What a Small Helical Binder Needs to Grip Hfq

The binder in this story covers a patch of Hfq that mixes two kinds of surface. On one side is a greasy groove lined by the target's first helix and the tail end of its chain; on the other are the exposed edges and loops of its β-strands, where backbone groups and a few charged side chains are on offer. Hfq is an RNA-binding protein, best known as a ring-shaped partner of small regulatory RNAs in bacteria, and this one comes from Paenibacillus. The binder is an 84-residue helical minibinder. Every structure and every verdict on binding below was computed; nothing was measured in a laboratory.

The target, Paenibacillus Hfq: MKKSTDRSLQEQFLTEAIQQEVPVTLITKNGIQMKGMITSFDVYTIVLKIDSKFSLINKSAVSTIIPSQRLSLFK
The starting binder: MSEEEIEELAEDFELLGFGLSPDEDGEEILREIKNAGEEELEKYAREQVRKIMKIANLSEEQQEILFELLFYAFKEYAKILRSS

A model of the two together, with the target as the first chain:
């Protein structure tokens, strides 16, 4: 069993979005909007599925990620 | 809290996409959040939503959801900063 406190808020958010299959709007630092499903992530990257295509996005390019509905961690 | 730990928190904060304008530094914001009360954090979250609206069109629902995420995140990061 893994250590319970090794997940950052970022990882909690991304994990919940994947697990609850919540569509998101990913906005890059230069204002590009990408709407899709987060399918996986690691320390440096996020994989976003848009329609039938997968995009590998560096986390450093992300301005914000807005879920299409409230997540349970918002409590 | 060591400078390395602050830098890691700032990177995590920035990578969650918490609305930094191009001229903002995540470390500066975290230092302000460390000392801010809940009312100031709420105001800060609303300001960050407005900054995102300058670069992207957001629906009212998206604005509310983003605000709630940012406010929650600021409170959590403030707790981390104060507990170290």
């Amino acid at each position: 069993m893994k250590k319970s406190t090794d997940r950052s808020l970022q990882e909690q958010f991304l994990t919940e979005a994947i697990q609850q299959e919540v569509p998101v709007t990913l906005i890059t630092k230069n204002g590009i909007q990408m709407k899709g499903m987060i399918t996986s992530f690691d320390v440096y990257t996020i994989v976003l599925k848009i329609d039938s295509k997968f995009s590998l996005i560096n986390k450093s390019a992300v301005s914000t990620i807005i879920p299409s509905q409230r997540l349970s961690l918002f409590k | 809290m060591s400078e390395e730990e602050i830098e890691e928190l700032a990177e995590d904060f920035e990578l969650l996409g918490f609305g930094l304008s191009p001229d903002e530094d995540g470390e500066e914001i975290l230092r302000e959040i460390k000392n801010a009360g809940e009312e100031e954090l709420e105001k800060y979250a609303r300001e960050q939503v407005r900054k995102i609206m300058k670069i992207a069109n957001l629906s009212e629902e998206q604005q509310e959801i983003l605000f709630e995420l940012l406010f929650y995140a600021f409170k959590e990061y403030a707790k981390i900063l104060r507990s170290s």

In the starting model, the binder's helix 4 did much of the work. Its I65, L69 and Y72 lay against a greasy strip of the target that included F13, L73 and F74, while E64 and E68 formed salt bridges with the target's R70. Helix 1 added L15 on the target's K59, L16 on Q10 and F13, and D12 hydrogen-bonded to S8. Between these helices, the binder's I52, I55, A56, N57 and L58 met the target's strands. Each mutant below was built on the working design, meaning the best one so far.

The first mutant carried K43->R, M53->A and N57->P. It performed about level with the starting design in silico, which stayed the working design. K43 and M53, both in helix 3, had no steady contact with the target before or after. N57 sits in the loop before helix 4, and its backbone hydrogen-bonded to the target's Q33. P57 kept that bond, probably because it never depended on the asparagine side chain.

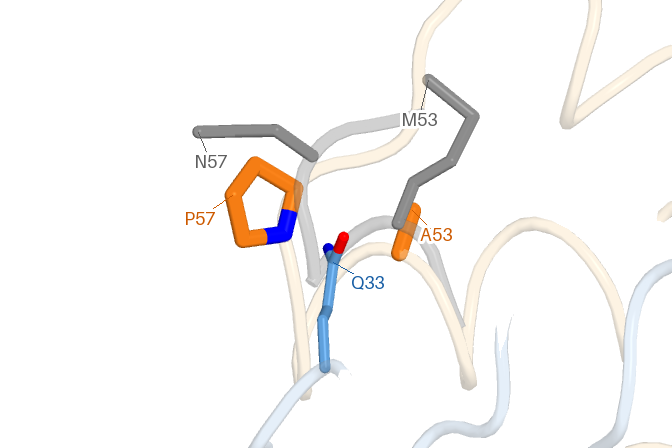
N57->P and M53->A beside the target's Q33, with the old side chains in gray, the new ones in orange and the target's residues in blue. Throughout, dashed lines are the polar contacts of just the one model drawn; the description keeps to bonds found in a majority of the models.

Next came L15->K, L58->M, L69->Q and Y72->L. This mutant underperformed the working design in silico and was set aside. K15 lost the packing on the target's K59, and two positively charged side chains would be expected to repel each other there. M58 still packed on the target's I66 and added I27. Q69 kept F13 but swapped F74 for P67, while L72 traded L9 and L73 for F74. With four changes together, the blame can't be assigned to one.

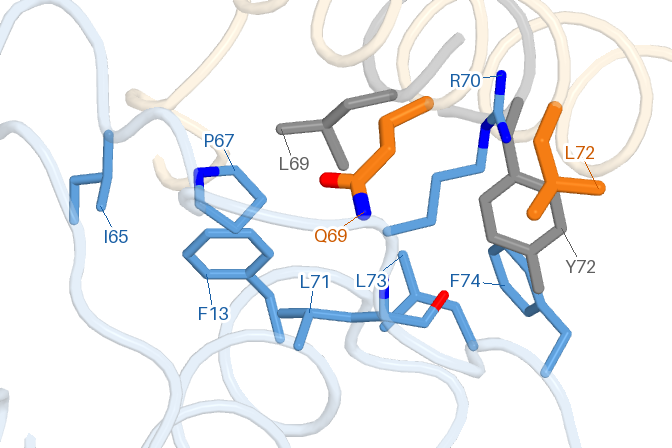
L69->Q and Y72->L near the target's F13, L73 and F74.

The third mutant combined L15->M, E64->D and L69->F. It was predicted to bind about as well as the working design, which was kept. M15 made only loose contact with the target's Q10 and K59. D64 lost the salt bridge to R70, plausibly because its side chain is shorter. F69 still packed on F13 and F74, as a greasy ring might be expected to do in a greasy strip.

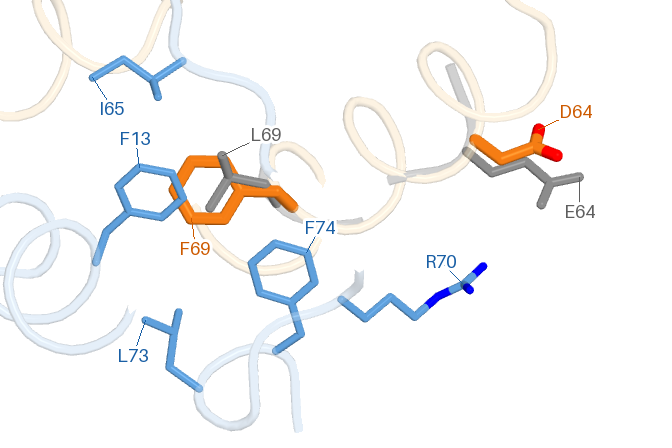
L69->F and E64->D near the target's F13, R70 and F74.

L15->D, I65->D and E68->Q followed, and the mutant was predicted to diminish binding, so the working design stood. In the middle of helix 4, I65 had packed on the target's I66, P67, Q69 and F74; D65 scarcely reached I66 and P67. A charged side chain is a poor match for such a largely nonpolar setting. Q68, having no charge, also gave up the salt bridge with R70, and D15 lost the packing on K59.

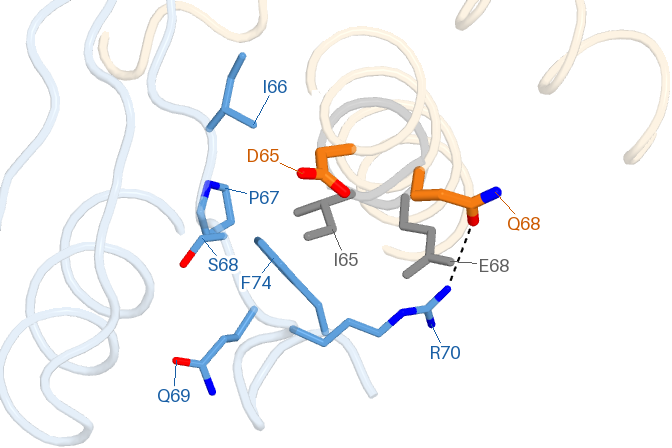
I65->D and E68->Q near the target's I66, P67, R70 and F74.

Another mutant took E14->W, L16->I and F18->R. In silico it neither gained nor lost against the working design, which carried on unchanged. W14, on helix 1, packed on the target's K59, S60 and V62, where E14 had touched nothing steadily. I16 kept Q10 but exchanged F13 for L9. R18 lost the backbone-to-backbone bond with S63. The new tryptophan contacts may have been offset by that loss, though the model can't settle it.

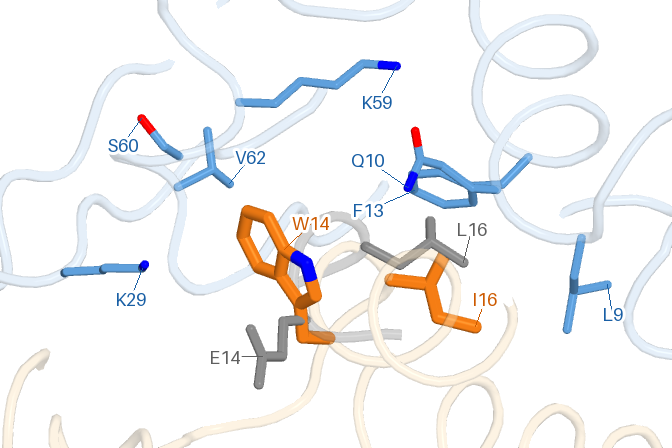
L16->I and E14->W near the target's L9, Q10, F13, K59 and V62.

The next set was E8->Q, E14->K, L69->Q and Y77->F. This mutant outperformed the working design by a wide margin in silico and replaced it. Q69 still packed on the target's F13 and F74, and its side chain now also hydrogen-bonded to the backbone of I65, something leucine's nonpolar side chain cannot do. K14 hydrogen-bonded to the backbone of K59, despite sitting near the like-charged K29. Q8 made no steady contact, and F77 lost Y77's packing on L9. Nearby, D12 gained a side-chain bond to the backbone of L9. The changes came as a set, so none can claim the gain alone.

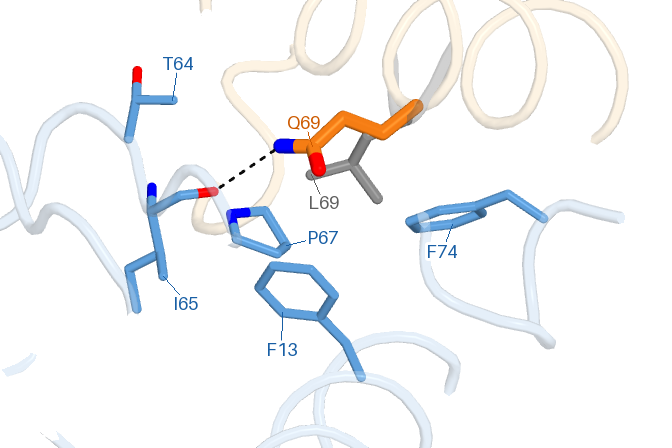
L69->Q near the target's F13, I65 and F74.

On this new working design, K14->F, L15->R, I55->R and L58->F were tried. The mutant was predicted to diminish binding severely and was dropped. L15 had by now settled among the target's Q10, L14, V62 and I65, and L58 packed on I66. With the changes in place, the model no longer placed the binder with any confidence, so there are no new contacts to read. Putting a charged arginine into L15's mostly greasy pocket is a likely contributor.

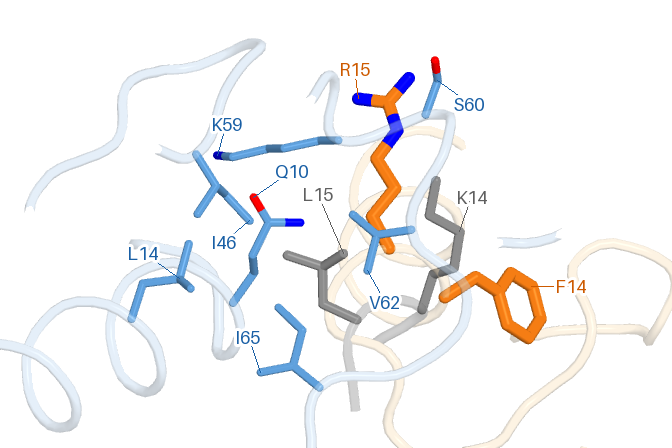
L15->R and K14->F near the target's Q10, L14, K59, V62 and I65.

D12->N, L15->F, L16->K and I55->V came next. This mutant underperformed badly in silico, leaving the working design in place. N12 lost the bonds D12 had made to the target's S8 and to the backbone of L9. F15 kept only a slight touch on Q10, and K16 lost all of L16's packing on L9, F13 and F74. The binder also shifted on the surface. Lysine's charge fits poorly among those nonpolar residues, but the shift blurs any single cause.

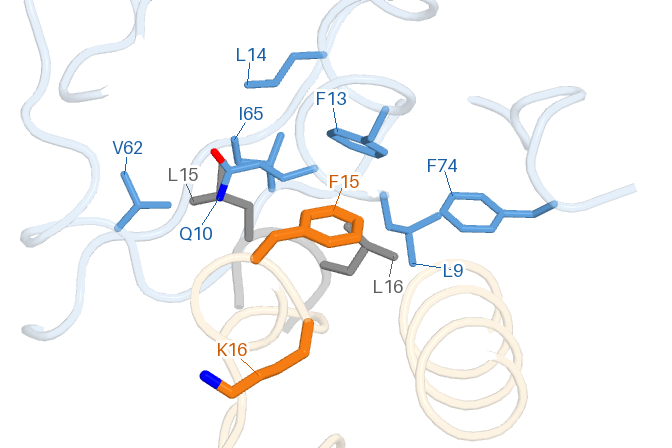
L15->F and L16->K near the target's L9, F13, L14, V62 and F74.

A smaller set, E11->R, L20->P and N57->P, was also predicted to diminish binding greatly, and the working design stayed. P57 again kept its backbone bond to the target's Q33, and R11 gained a backbone bond to Q10. L20 had no steady contact in either form. Q69 did lose its packing on F13, but the contacts don't account for so large a drop. Proline at position 20 may have disturbed the binder's own fold.

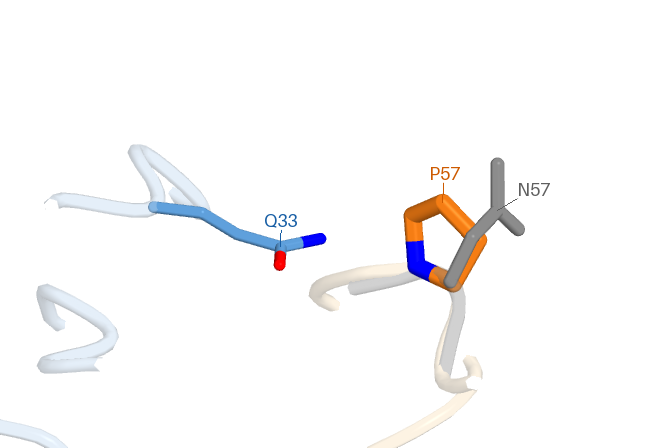
N57->P beside the target's Q33.

L9->M, I52->H and I65->L made up the following mutant. It fell far short of the working design in silico and was not adopted. H52, in helix 3, still packed on the target's T64, and L65 exchanged I66 for S68 while holding Q69. M9, like L9, touched nothing steadily. The clearest loss lay elsewhere: D12, though unchanged, no longer bonded to or packed on S8. Why it let go is not evident from the contacts.

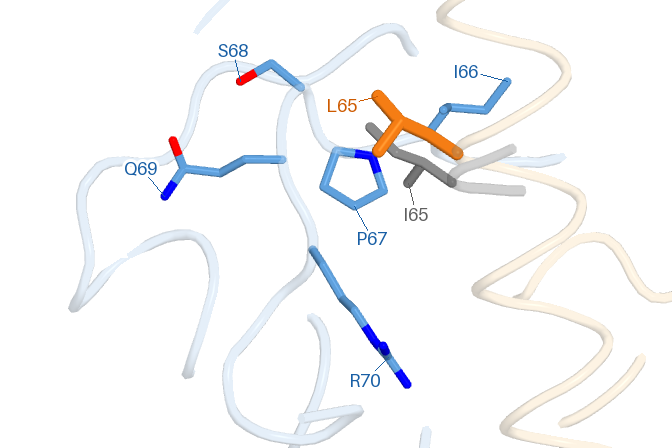
I65->L near the target's I66, S68 and Q69.

D12->S, L15->T, I55->N and Q69->M were then combined. The mutant was predicted to weaken binding greatly, and the working design held. S12 kept only a faint touch on the target's S8 and L9. T15 gave up its greasy pocket for a backbone bond to Q10, and N55 lost even I55's light touches on the strands. M69 packed on F13, P67 and F74, yet without the bond to the backbone of I65. Serine's lack of charge and short side chain may explain D12's lost grip.

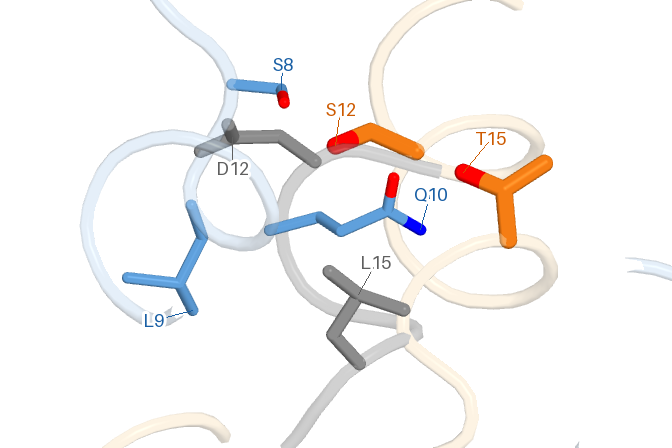
L15->T and D12->S near the target's S8, L9 and Q10, with the old binder laid onto the new pose.

N57->P, I65->L and E76->L arrived together next. This mutant outperformed the working design in silico and took its place. P57 kept the backbone bond to the target's Q33. L65 packed on S68, Q69 and R70 rather than on I66 and Q69. Near the end of helix 4, L76 packed on L9, where E76 had made no steady contact; a nonpolar side chain suits that leucine better than a charged one. That makes E76->L a plausible contributor, though it was never tested alone.

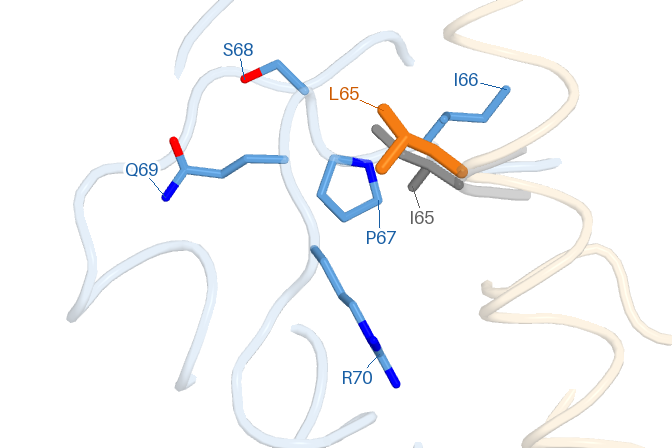
I65->L near the target's I66, S68, Q69 and R70.

E11->D, L15->W, L65->R and L66->F were made on the new working design. The mutant was predicted to bind far worse and went no further. L15 had been packed among the target's Q10, L14, K59, V62 and I65, and L66 on I66. The changed binder could not be placed reliably, so its contacts can't be compared. Two features look risky: tryptophan's bulk in a space that had held leucine, and an arginine at 65 close to the target's own R70.

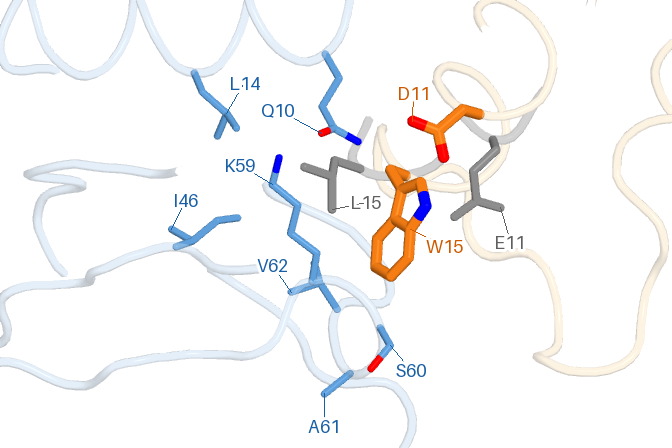
L15->W and E11->D near the target's Q10, L14, K59 and V62.

The next mutant held A56->S, E61->R, Q69->M and Y72->I. It underperformed the working design heavily in silico, and the working design remained. S56 gained hydrogen bonds to the target's Q33 and to the backbone of G31. I72 still packed on F74, and R61 only grazed S68, as E61 had. M69 packed on F13, P67 and F74 but lost the bond to the backbone of I65. Methionine's side chain can't replace the hydrogen bond glutamine made, which may have mattered more than the added packing.

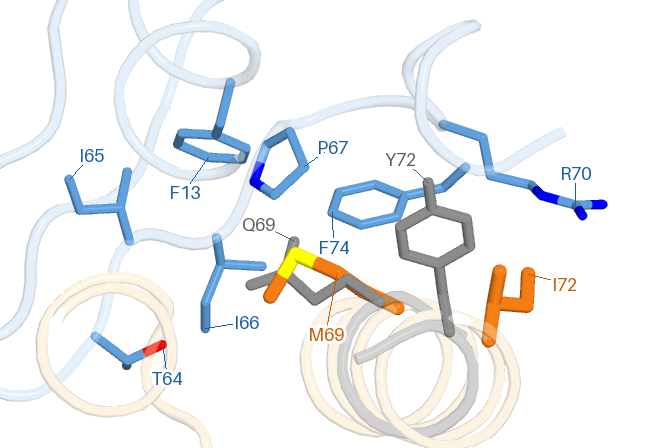
Q69->M and Y72->I near the target's F13, I65, P67 and F74.

M1->P, I6->R, G37->S and S84->Q were changed together, and the mutant was predicted to diminish binding by a large margin. The working design was kept. None of these four positions touched the target steadily, before or after. Q69 lost its packing on F13 and the binder's F13 lost the target's L9, but the contacts don't explain how. One possibility is that I6->R, a charge in place of a greasy side chain, upset the binder's own packing.

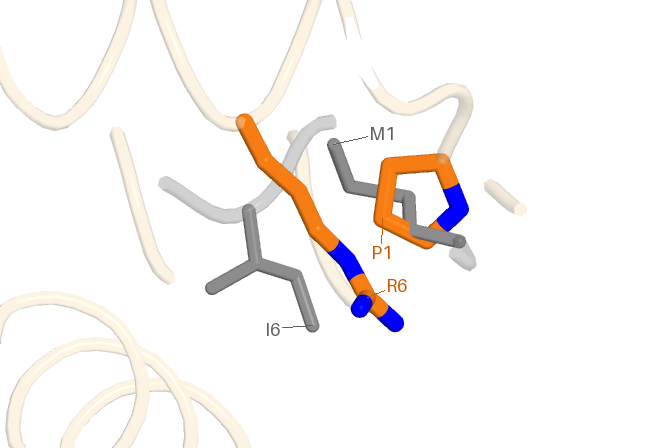
M1->P and I6->R, with no target residue close enough to be drawn.

A10->V, E28->Q and S84->Q also sat away from the target. Even so, the mutant fell far below the working design in silico, and the latter stood. No changed residue made steady contact in either form, and the only interface loss was D12's packing on the target's S8. That is a thin basis for such a large drop, so the cause stays open.

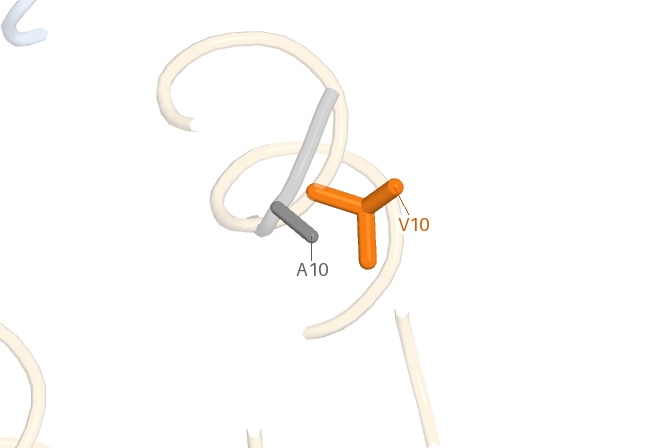
A10->V, with no target residue close enough to be drawn.

E11->H, L16->M and L65->D formed another mutant, which was predicted to bind far worse than the working design and was rejected. L16 had packed on the target's L9, F13 and F74, and L65 on S68, Q69 and R70. The model gave no dependable placement for the new binder. Aspartate at 65 again put a charge where a greasy side chain had packed, and that is the likeliest of the three to hurt, though not proven.

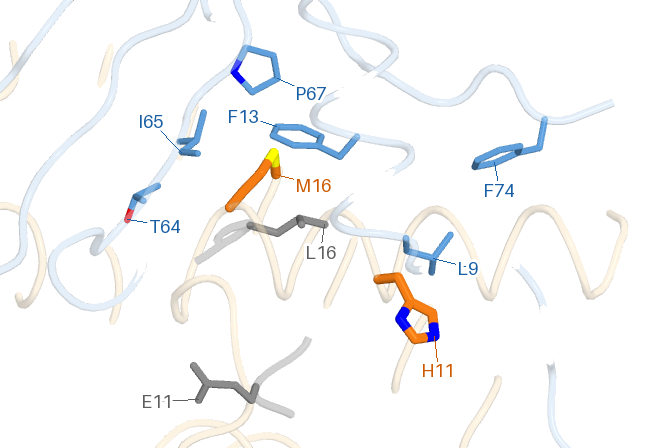
L16->M and E11->H near the target's L9, F13 and F74.

D12->F, I55->H, Q62->S and Y72->V were next, and this mutant underperformed by a wide margin in silico. The working design was unchanged. F12 packed on the target's L9, Q10, F13, L73 and F74, far more surface than D12 had touched, but D12's hydrogen bonds to S8 and to the backbone of L9 and Q10 were gone. H55 gained a bond to S63, while S62 lost Q62's bond to T25. The greasy ring can't replace those polar bonds, which may be why more packing didn't help.

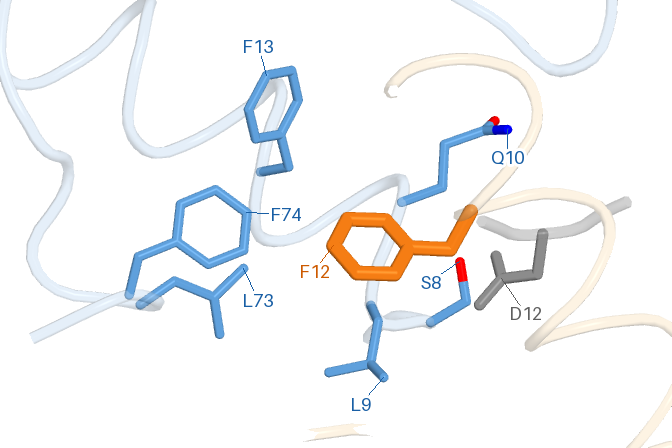
D12->F near the target's S8, L9, Q10, F13 and F74.

E11->Y, D12->K, E68->N and Y72->P were tested together as well. The mutant was predicted to bind much more weakly, and the working design kept its place. K12 packed on the target's S8 but made none of D12's hydrogen bonds. N68, with no charge, lost the salt bridge to R70. P72 still packed on F74. The binder shifted, and L15 lost Q10, L14 and V62. Proline within helix 4 is a plausible source of trouble, since it tends to disrupt helices.

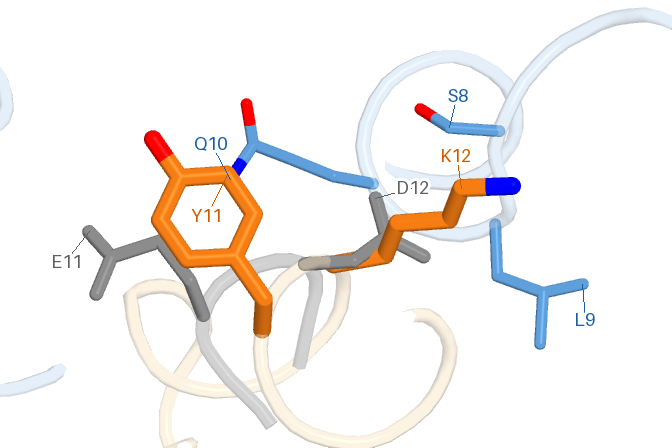
D12->K and E11->Y near the target's S8, L9 and Q10.

The best design overall was therefore the mutant with N57->P, I65->L and E76->L, built on the earlier E8->Q, E14->K, L69->Q and Y77->F. It was predicted to bind far better than the starting design, and its modelled interface was confident.

The final binder: MSEEEIEQLAEDFKLLGFGLSPDEDGEEILREIKNAGEEELEKYAREQVRKIMKIAPLSEEQQELLFEQLFYAFKLFAKILRSS

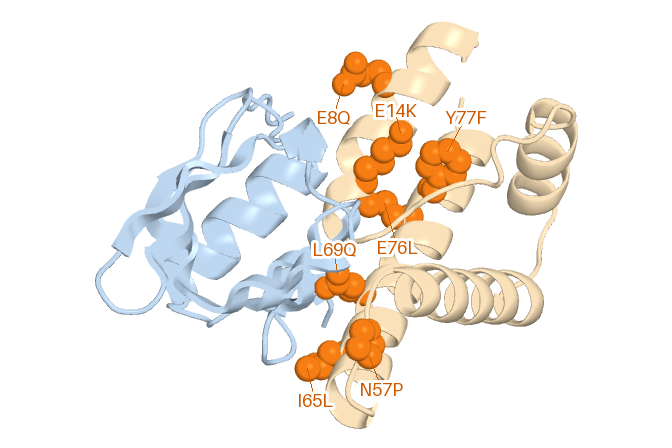
The whole final complex, with the target in pale blue, the binder in pale orange and the side chains that differ from the start shown as orange spheres.

What does this patch of Hfq want? The predictions favor an acid at position 12, where aspartate bonds to the target's S8 and to the backbone beside it; asparagine, serine, phenylalanine and lysine all appeared in mutants that fell far behind. Position 15 favors a medium-sized greasy side chain. Leucine fits, methionine was tolerated once, and charged, small polar or large aromatic replacements came only in losing sets. Position 16 also looks best greasy, in reach of the target's L9, F13 and F74.

On helix 4, position 65 accepts isoleucine or leucine, while charged replacements always came with losses. Position 69 is subtler: glutamine can pack on F13 and F74 and also bond to the backbone of I65, though it appeared in one losing set too, and methionine lost that bond both times. An aromatic tyrosine at 72 and an acid at 68, facing R70, are the safer choices, and a leucine at 76 may help by reaching L9. At 57, the backbone bond to Q33 matters more than the side chain, since proline preserved it every time.

Avoid putting charge into the greasy contacts, and don't assume that more packing pays for lost hydrogen bonds. Be wary, too, of changes far from the target, which twice came with large predicted losses that the contacts could not explain. Nearly all these lessons come from changes made in groups, so they are best treated as strong hints to be tested one position at a time.